# Mutating a minibinder against a bacterial TIGR02265 family protein

The starting design is a helical minibinder of 68 residues, set against a largely nonpolar surface of a bacterial TIGR02265 family protein. All structures and binding outcomes here are computer predictions, not laboratory measurements.

Target sequence: MNVKGTALAVLPIFIESKFGKEGLNKWLESLNTEAVALYQEANTIKLNQWYPLKESYLEPTAALCELFYDNDPKGAWEVGRFSADYALKGVYKAFVKMTSVSFFIKRASLLMTTYYQPSTMELKSSTYSQAVLHMTEFPEAHHLIESRIGGWIQRSLEIHGCKEVAVETTKSLADDDPHTEFILSWK

Starting binder sequence: MNKEKLRELYEKIKSLNEKEQKKEIKKFLKETYSEEAFNNIPSVDILVDFVLEVLKTYKAEEIIRRKR

Computed backbone of the complex, before any changes:
């Protein structure tokens, strides 16, 4: 699988923001050869280019979870939350808040497929306070990727204006389920 | 967001078909935001869909206000 450079570029920004320059350097020192080449210098990553998912994204994310989060997938969740702020605070934010929650969730699910190739996400149902998303195609599924997606969804709904947002992963392609299921709820 | 700019955009595109509306919205976004901000947009096509949805909501609100 491949991942878009936009999703990669946020990682060093997140790490420096949370753990300072020293934390960033420690993370860089832990990276595989391919990842070091991408992350060592600013502007090496091209935002619209596709990169190998495992080596450029998954392994660097696992490294940050090991270094700073005691191997807890929560590290990926926090990256996801930060990524939503990074993606949606600018030009998107002005328009997102002016649309309905249901329109937003449908378009946010399509937006997630623009980061991963191949990938498929479907809005299965939505109500005034709950929605169900299915990730049905993701050949290299992993719990860290699902955690980052969960955090992104949670924060994106908060940015829209939803209160007390919860995102629960109830089925997982990484556990050999037929799809990953995210149950979204808010007040 | 500057609501006056959105009103100007709406007046420019209201009589166009959807394909031409999206084209003009994309042009508006390129003209409104810095090159750096525009280049960091995750998906311009999806953002265009959001803008179009906002303009449809604005049109509905204008109709409601005129009937008061």
């Amino acid at each position: 699988m491949n991942v878009k450079g936009t999703a990669l570029a946020v990682l060093p920004i997140f790490i420096e923001s949370k753990f300072g320059k020293e934390g960033l350097n420690k993370w860089l020192e832990s990276l595989n050869t391919e990842a070091v080449a991408l992350y060592q210098e600013a502007n090496t990553i091209k935002l619209n280019q596709w990169y190998p998912l495992k080596e450029s994204y998954l392994e660097p994310t696992a490294a940050l979870c090991e270094l700073f989060y005691d191997n807890d997938p929560k590290g990926a969740w926090e990256v996801g939350r930060f990524s939503a702020d990074y993606a949606l605070k600018g030009v998107y934010k002005a328009f997102v808040k002016m649309t309905s929650v249901s329109f937003f969730i449908k378009r946010a699910s399509l937006l997630m497929t623009t980061y991963y190739q191949p990938s498929t996400m479907e809005l299965k149902s939505s109500t005034y306070s709950q929605a169900v998303l299915h990730m049905t195609e993701f050949p290299e599924a992993h719990h860290l990727i699902e955690s980052r997606i969960g955090g992104w969804i949670q924060r994106s709904l908060e940015i829209h204006g939803c209160k007390e947002v919860a995102v629960e992963t109830t089925k997982s392609l990484a556990d050999d389920d037929p799809h990953t299921e995210f149950i979204l709820s808010w007040k | 967001m500057n609501k006056e700019k959105l009103r100007e955009l709406y007046e420019k595109i209201k009589s166009l078909n959807e394909k031409e509306q999206k084209k003009e919205i994309k042009k508006f976004l390129k003209e409104t935001y810095s090159e750096e901000a525009f280049n960091n947009i995750p998906s311009v096509d999806i953002l265009v869909d959001f803008v179009l949805e906002v303009l449809k909501t604005y049109k509905a609100e204008e109709i409601i206000r005129r009937k008061r």

The binder's third helix supplies most of the interface. Its F50 sits among target Y92, V96, T99, F103, F104 and R107, while its D49 forms a salt bridge with that arginine. In the preceding loop, binder I41, P42 and S43 gather around target Y92. Binder M1, L6, L29, V51 and V54 surround target F95.

Each step applies one or more mutations to the parent sequence, meaning the best design so far.

## Step 1: L29F, Y33V and V51I

Binder L29 in helix 2 and V51 in helix 3 both rest on target F95, and the binder loop residue Y33 covers target V91. The predicted interaction with the target suffers in this variant, so the parent sequence stays.

The variant cannot be placed on the target with confidence, which leaves its contacts unknown. Enlarging two side chains beside target F95 may crowd it, but no single mutation can be blamed.

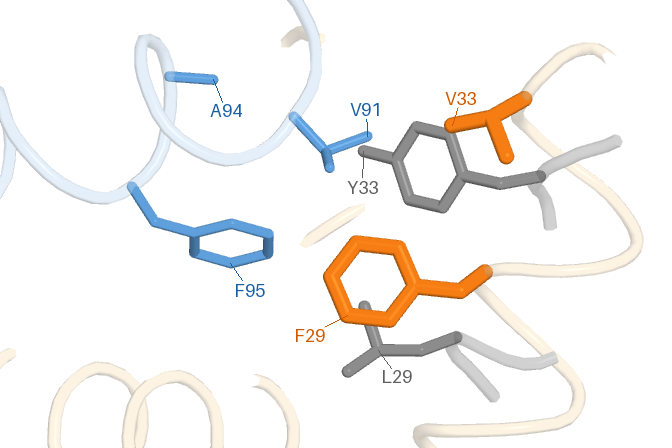
L29F and Y33V are shown near target V91, A94 and F95, with old side chains in gray, new ones in orange and target residues in blue. Each close-up shows one of several predicted models, with close polar atoms joined by dashes; a bond that most other predictions lack is treated as absent in the text.

## Step 2: V54T and K67L

Binder V54 in helix 3 touches target F95 and M98, whereas K67 in helix 4 has no lasting contact. With the parent sequence as the baseline, the pair raises predicted affinity, and both mutations are carried forward.

T54 keeps valine's partners, and L67 joins it on the same residues. Binder Y58 and R66 also settle against target M98, with Y58 hydrogen bonding to its backbone, while binder L29 leaves target F95. Leucine plausibly suits this greasy patch better than a charged lysine, although its effect is not separated from that of V54T.

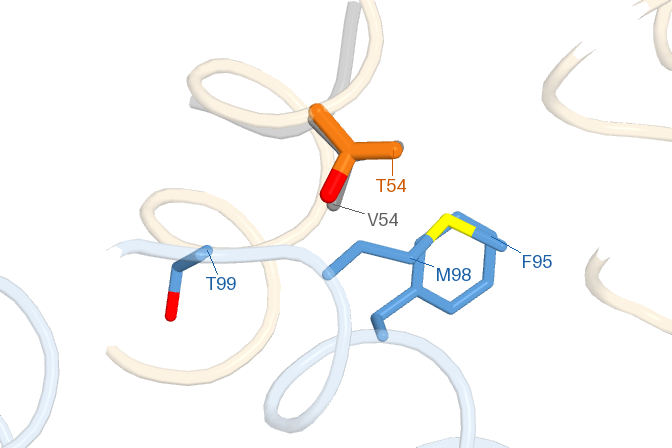
V54T is shown with target F95, M98 and T99.

## Step 3: S43L and I46T

In the parent sequence, loop residue S43 only grazes target Y92, L111 and T114, and I46 in helix 3 lies against target L110 and L111. Comparing predicted binding, the advantage goes to the parent sequence.

L43 reaches target L111 and Y115, but T46 holds only L111, and binder P42 loses its packing and backbone hydrogen bond with target Y92. A displaced loop and a smaller, more polar residue at position 46 may outweigh the added packing.

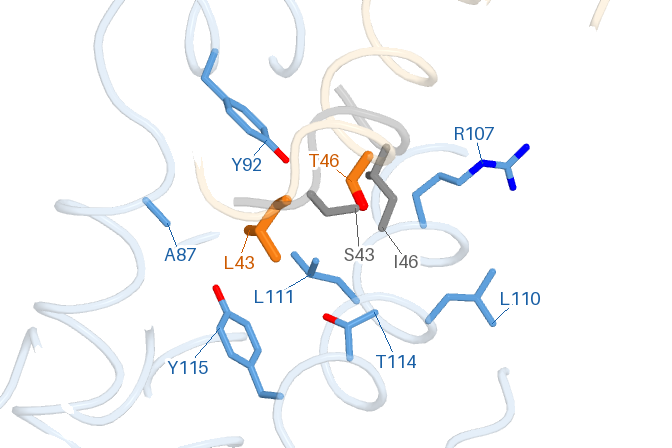
S43L and I46T are shown with target residues including Y92, L110, L111, T114 and Y115.

## Step 4: N40Q

Binder N40, in the loop before helix 3, brushes target L47. Lengthening it to glutamine is predicted to leave binding about unchanged, and the mutation is not kept.

Q40 finds no stable partner. The asparagine contact is marginal in this parent sequence, so there is probably little to lose.

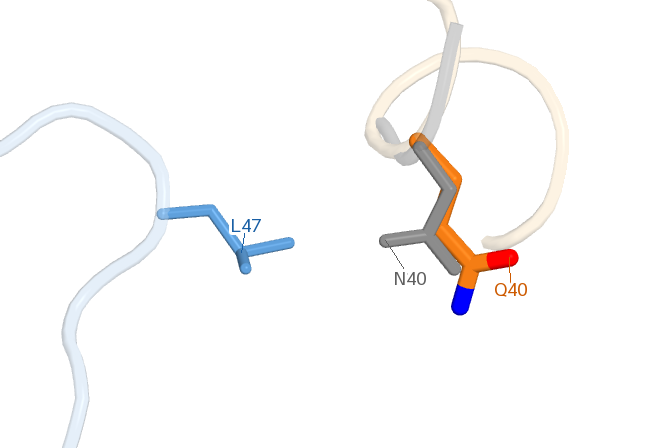
N40Q is shown beside target L47.

## Step 5: Y33F

Binder Y33 leans on target V91, and phenylalanine removes only its hydroxyl. The mutation is roughly neutral for predicted binding, so tyrosine stays.

F33 covers the same valine, suggesting that the ring makes this contact and the hydroxyl adds little.

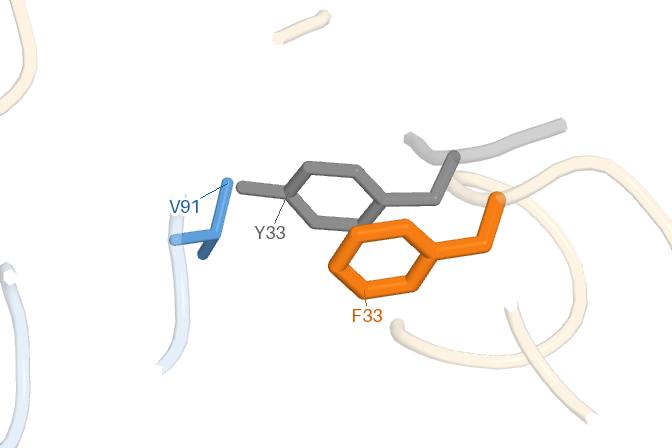
Y33F is shown beside target V91.

## Step 6: L29Y

Binder L29 now makes only glancing contact with target V91. With tyrosine in its place, predicted affinity worsens sharply, and the mutation is dropped.

Y29 makes no persistent target contact, and binder P42 and L47 both lose backbone hydrogen bonds to target Y92. A bulky ring may fit poorly here and disturb the neighboring interface, which would also agree with the result for the variant containing L29F.

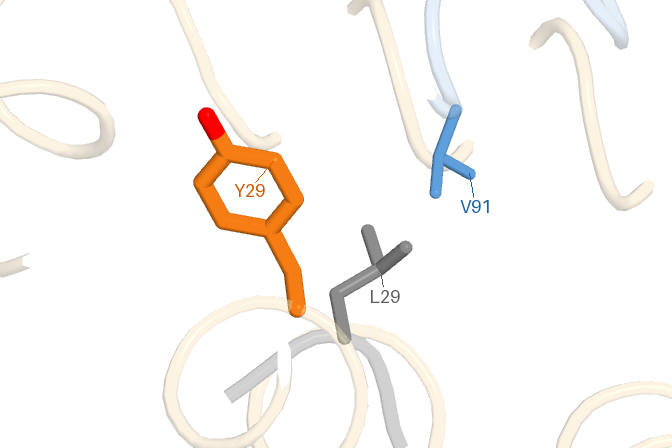
L29Y is shown near target V91.

## Step 7: L47F, T54V and L67K

Binder L47 in helix 3 touches target Y92 and hydrogen bonds to it through the backbone. Binder T54 and L67, both on target F95 and M98, return to their starting identities. The modelled interaction suffers, and the parent sequence is retained.

F47 spreads across target V91, Y92 and F95, but K67 disengages, and binder Y58 and R66 leave target M98. The larger ring apparently cannot make up for undoing step 2.

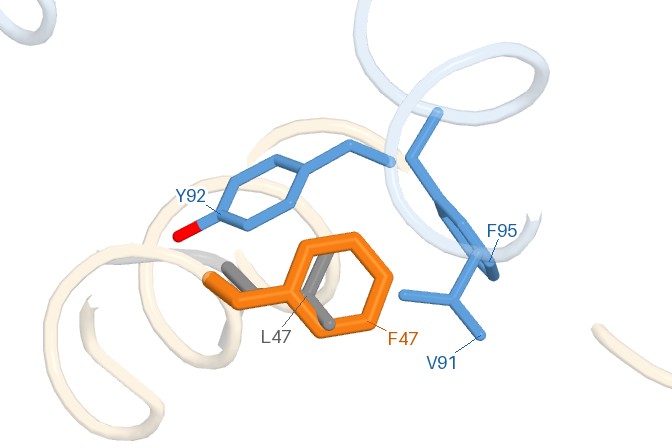
Binder L47F is shown with target V91, Y92 and F95.

## Step 8: P42F

Binder P42, in the loop before helix 3, rests on target A87 and Y92 and makes a backbone hydrogen bond to the latter. Relative to the parent sequence, P42F raises computed affinity and is carried forward.

F42 preserves the hydrogen bond and nestles among target L88, Y92, L111 and W152. Nearby contacts adjust: binder I41 trades target Y92 for Y86, and binder L47 loses its hydrogen bond to target Y92. The likely gain comes from filling a hydrophobic pocket beyond proline's reach.

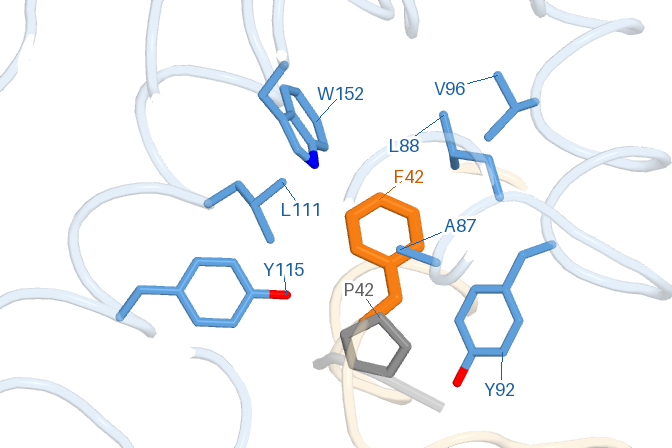
P42F is shown with target residues including A87, L88, Y92, L111 and W152.

## Step 9: T32I and N40Q

Binder T32 in helix 2 has no regular partner on the target, while N40 now sits against target L47. In predicted binding, the parent sequence has the advantage over this variant and remains in place.

I32 picks up target V91, but Q40 only skims target Y86. The binder shifts, and its F42 loses target L88 and Y92. Loosening that ring may cost more than the isoleucine contact provides.

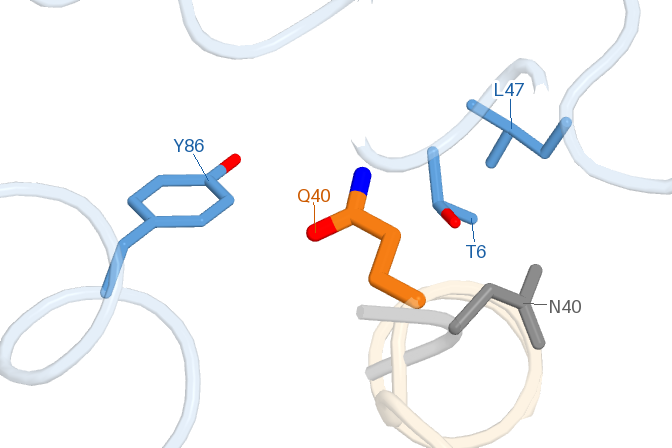
N40Q is shown with target T6, L47 and Y86.

## Step 10: I41R and L47I

Binder I41 touches target T6, Y86 and A87, and its backbone hydrogen bonds to target Y115. Binder L47 spans target V91, Y92 and F95. Together the mutations are predicted to weaken binding greatly, and neither is kept.

R41 hydrogen bonds to the backbone of target Y86 and lies against A87, K89 and Y92, but it loses the Y115 bond and brings a positive charge close to that of K89. Binder I47 retains only target Y92. Charge repulsion and reduced packing could both contribute.

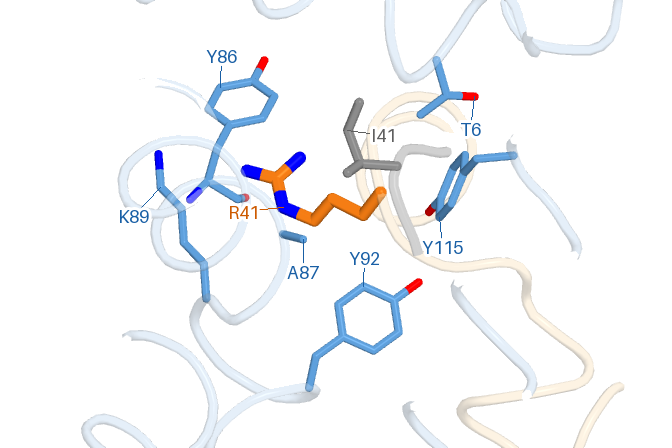
I41R is shown with target T6, Y86, A87, K89, Y92 and Y115.

## Step 11: N40Q

Binder N40, resting on target L47, is again mutated alone, this time with F42 present. The mutation is strongly unfavorable for predicted binding, so asparagine stays.

Q40 leaves target L47 and merely brushes Y86 and K89, while binder F42 again loses target L88 and Y92. The contrast with step 4 suggests that the loop depends on asparagine once phenylalanine occupies the pocket. A mutation tolerated in one parent sequence can be costly in another.

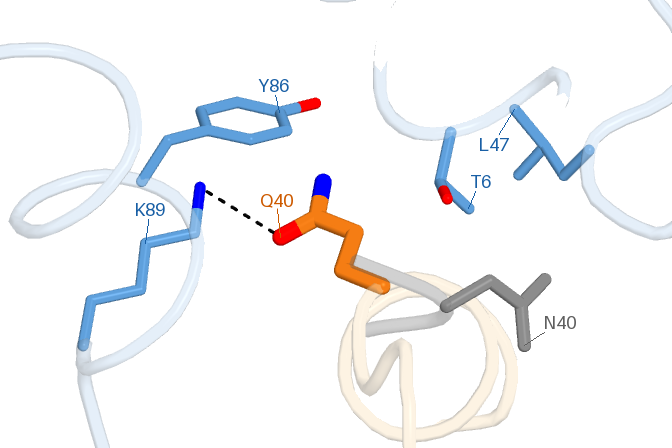
N40Q is shown with target T6, L47, Y86 and K89.

## Step 12: F50V

Binder F50, in the middle of helix 3, contacts target F95, V96, T99, F103, F104 and R107. With valine there, modelled affinity worsens markedly, and the parent sequence stands.

V50 still touches target F95, V96 and T99 but misses the rest. The binder changes position, and its F42 loses target L88 and the hydrogen bond to Y92. Valine is probably too short to span this site, so hydrophobic character alone is not enough.

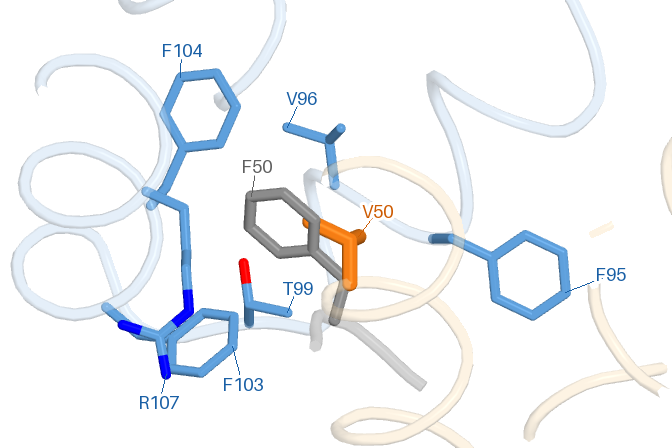
F50V is shown with target F95, V96, T99, F103, F104 and R107.

## Step 13: E53N

Binder E53 in helix 3 lies along target T99 and F103. The predicted interaction suffers badly with asparagine, and the mutation is discarded.

N53 keeps only target F103, and binder F42 again loses target L88 and its hydrogen bond to Y92. Glutamate forms no salt bridge with the target here, so its value may lie in its longer side chain and greater preference for helices.

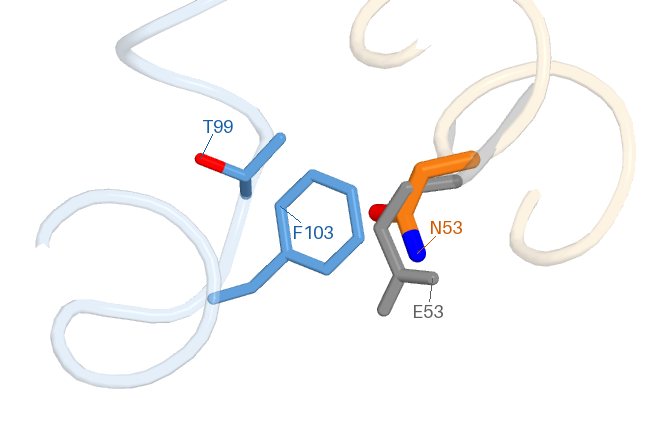
E53N is shown beside target T99 and F103.

## Step 14: S43D and L67N

Binder S43 lightly touches target Y92, and binder L67 covers target F95 and M98. Against the parent sequence, the pair lowers predicted affinity steeply and is not adopted.

No reliable bound arrangement emerges, so contacts cannot explain the result. Both mutations put strongly polar groups near nonpolar surface, where shedding water is costly, and either could be responsible.

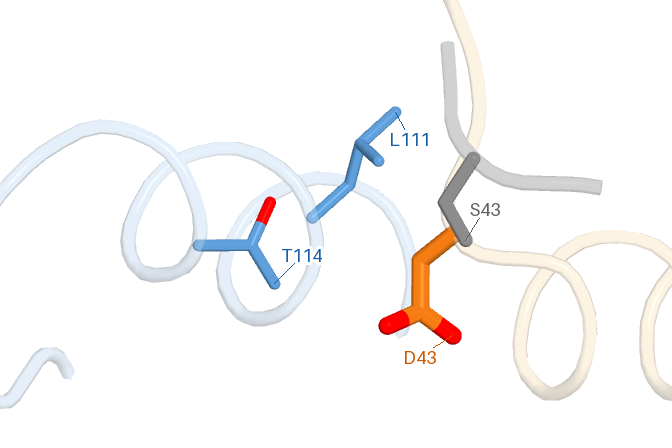
S43D is shown near target L111 and T114.

## Step 15: F28W, E35K and K56R

Binder F28 in helix 2, E35 in the following loop and K56 in helix 3 all lack a consistent target contact. In predicted binding, the advantage goes to the variant, which becomes the parent sequence.

W28 reaches target F95, while K35 and R56 stay off the target. The larger tryptophan ring is a plausible source of the gain, but it is not tested alone, and the other mutations could act through charge or folding.

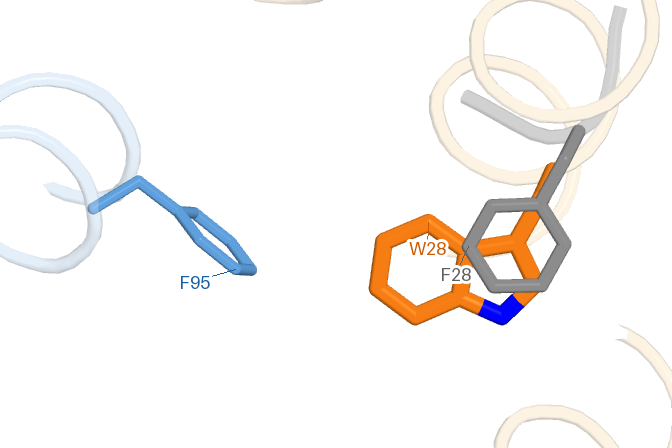
F28W is shown beside target F95.

## Step 16: F50V, Y58M and I63M

Binder F50 occupies its site among target F95, V96, T99, F103, F104 and R107. Binder Y58 in a loop and I63 in helix 4 both touch target M98, with Y58 also bonding to its backbone. The combination is predicted to weaken binding severely and is set aside.

How this variant would sit is uncertain. F50V is already damaging alone, and methionine cannot reproduce tyrosine's hydroxyl hydrogen bond, but the separate effects of Y58M and I63M are unknown.

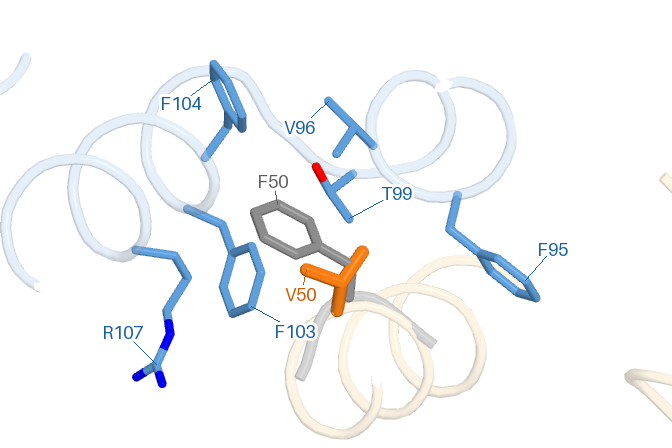
F50V is shown among target F95, V96, T99, F103, F104 and R107.

## Step 17: A37E, F42P and L67K

Binder loop residue A37 grazes target V91 and Y92, F42 fills the pocket by target W152, and L67 rests on target A94, F95 and M98. These mutations are highly unfavorable for predicted binding as a set, and the parent sequence is kept.

Neither E37 nor K67 holds the target, and P42 returns to target A87 and Y92. The binder shifts, taking its F38 and N39 away from target Y92. Giving up hydrophobic contacts at both ends of the interface probably explains much of the loss, though the new glutamate may contribute.

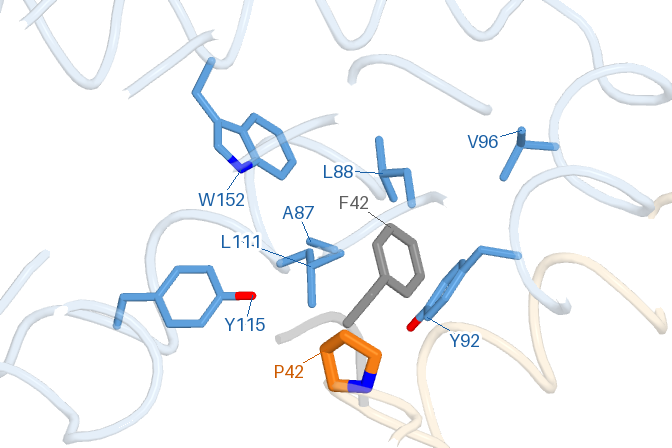
F42P is shown with target residues including A87, L88, Y92, L111 and W152.

## The resulting design: F28W, E35K, P42F, V54T, K56R and K67L

The best design is the variant from step 15, which includes the mutations from steps 2 and 8. It is predicted to bind far better than the start, and its interface is modelled with confidence.

Final binder sequence: MNKEKLRELYEKIKSLNEKEQKKEIKKWLKETYSKEAFNNIFSVDILVDFVLETLRTYKAEEIIRRLR

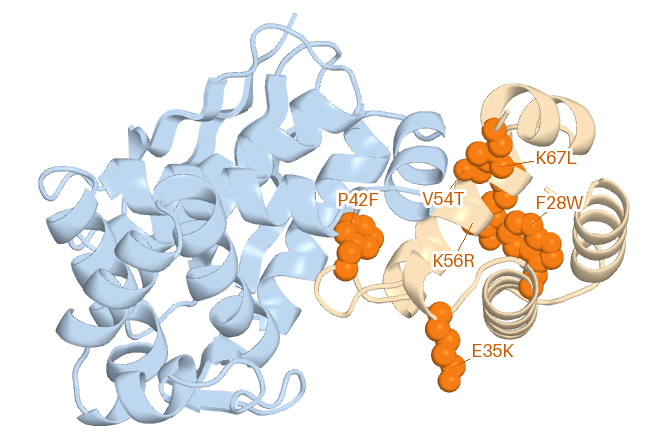
The whole final complex is shown with the target in pale blue, the binder in pale orange and side chains that differ from the start as orange spheres.

## What this target wants from a binder

The predictions favor aromatic anchors at binder positions 42 and 50, each supported by a single mutation. F42 fits among target L88, Y92, L111 and W152, while F50 bridges from target F95 and V96 to F103, F104 and R107.

Around these anchors, they favor nonpolar cover: binder W28, L47, V51 and L67 on target F95, binder Y58, I63 and L67 on target M98, and binder I41 and I46 on target Y86 and L111, respectively. That evidence comes from contacts and combined mutations, so it is less specific. Either tyrosine or phenylalanine serves at binder position 33.

Polar residues appear to need the appropriate length. The predictions prefer N40 to glutamine once F42 is present, and E53 to asparagine. Binder D49 retains its salt bridge to target R107, although no step tests it.

The predictions argue against shrinking either anchor or placing tyrosine at binder position 29. More tentatively, they discourage a positive charge at position 41, near target K89, and polar side chains at positions 46 and 67.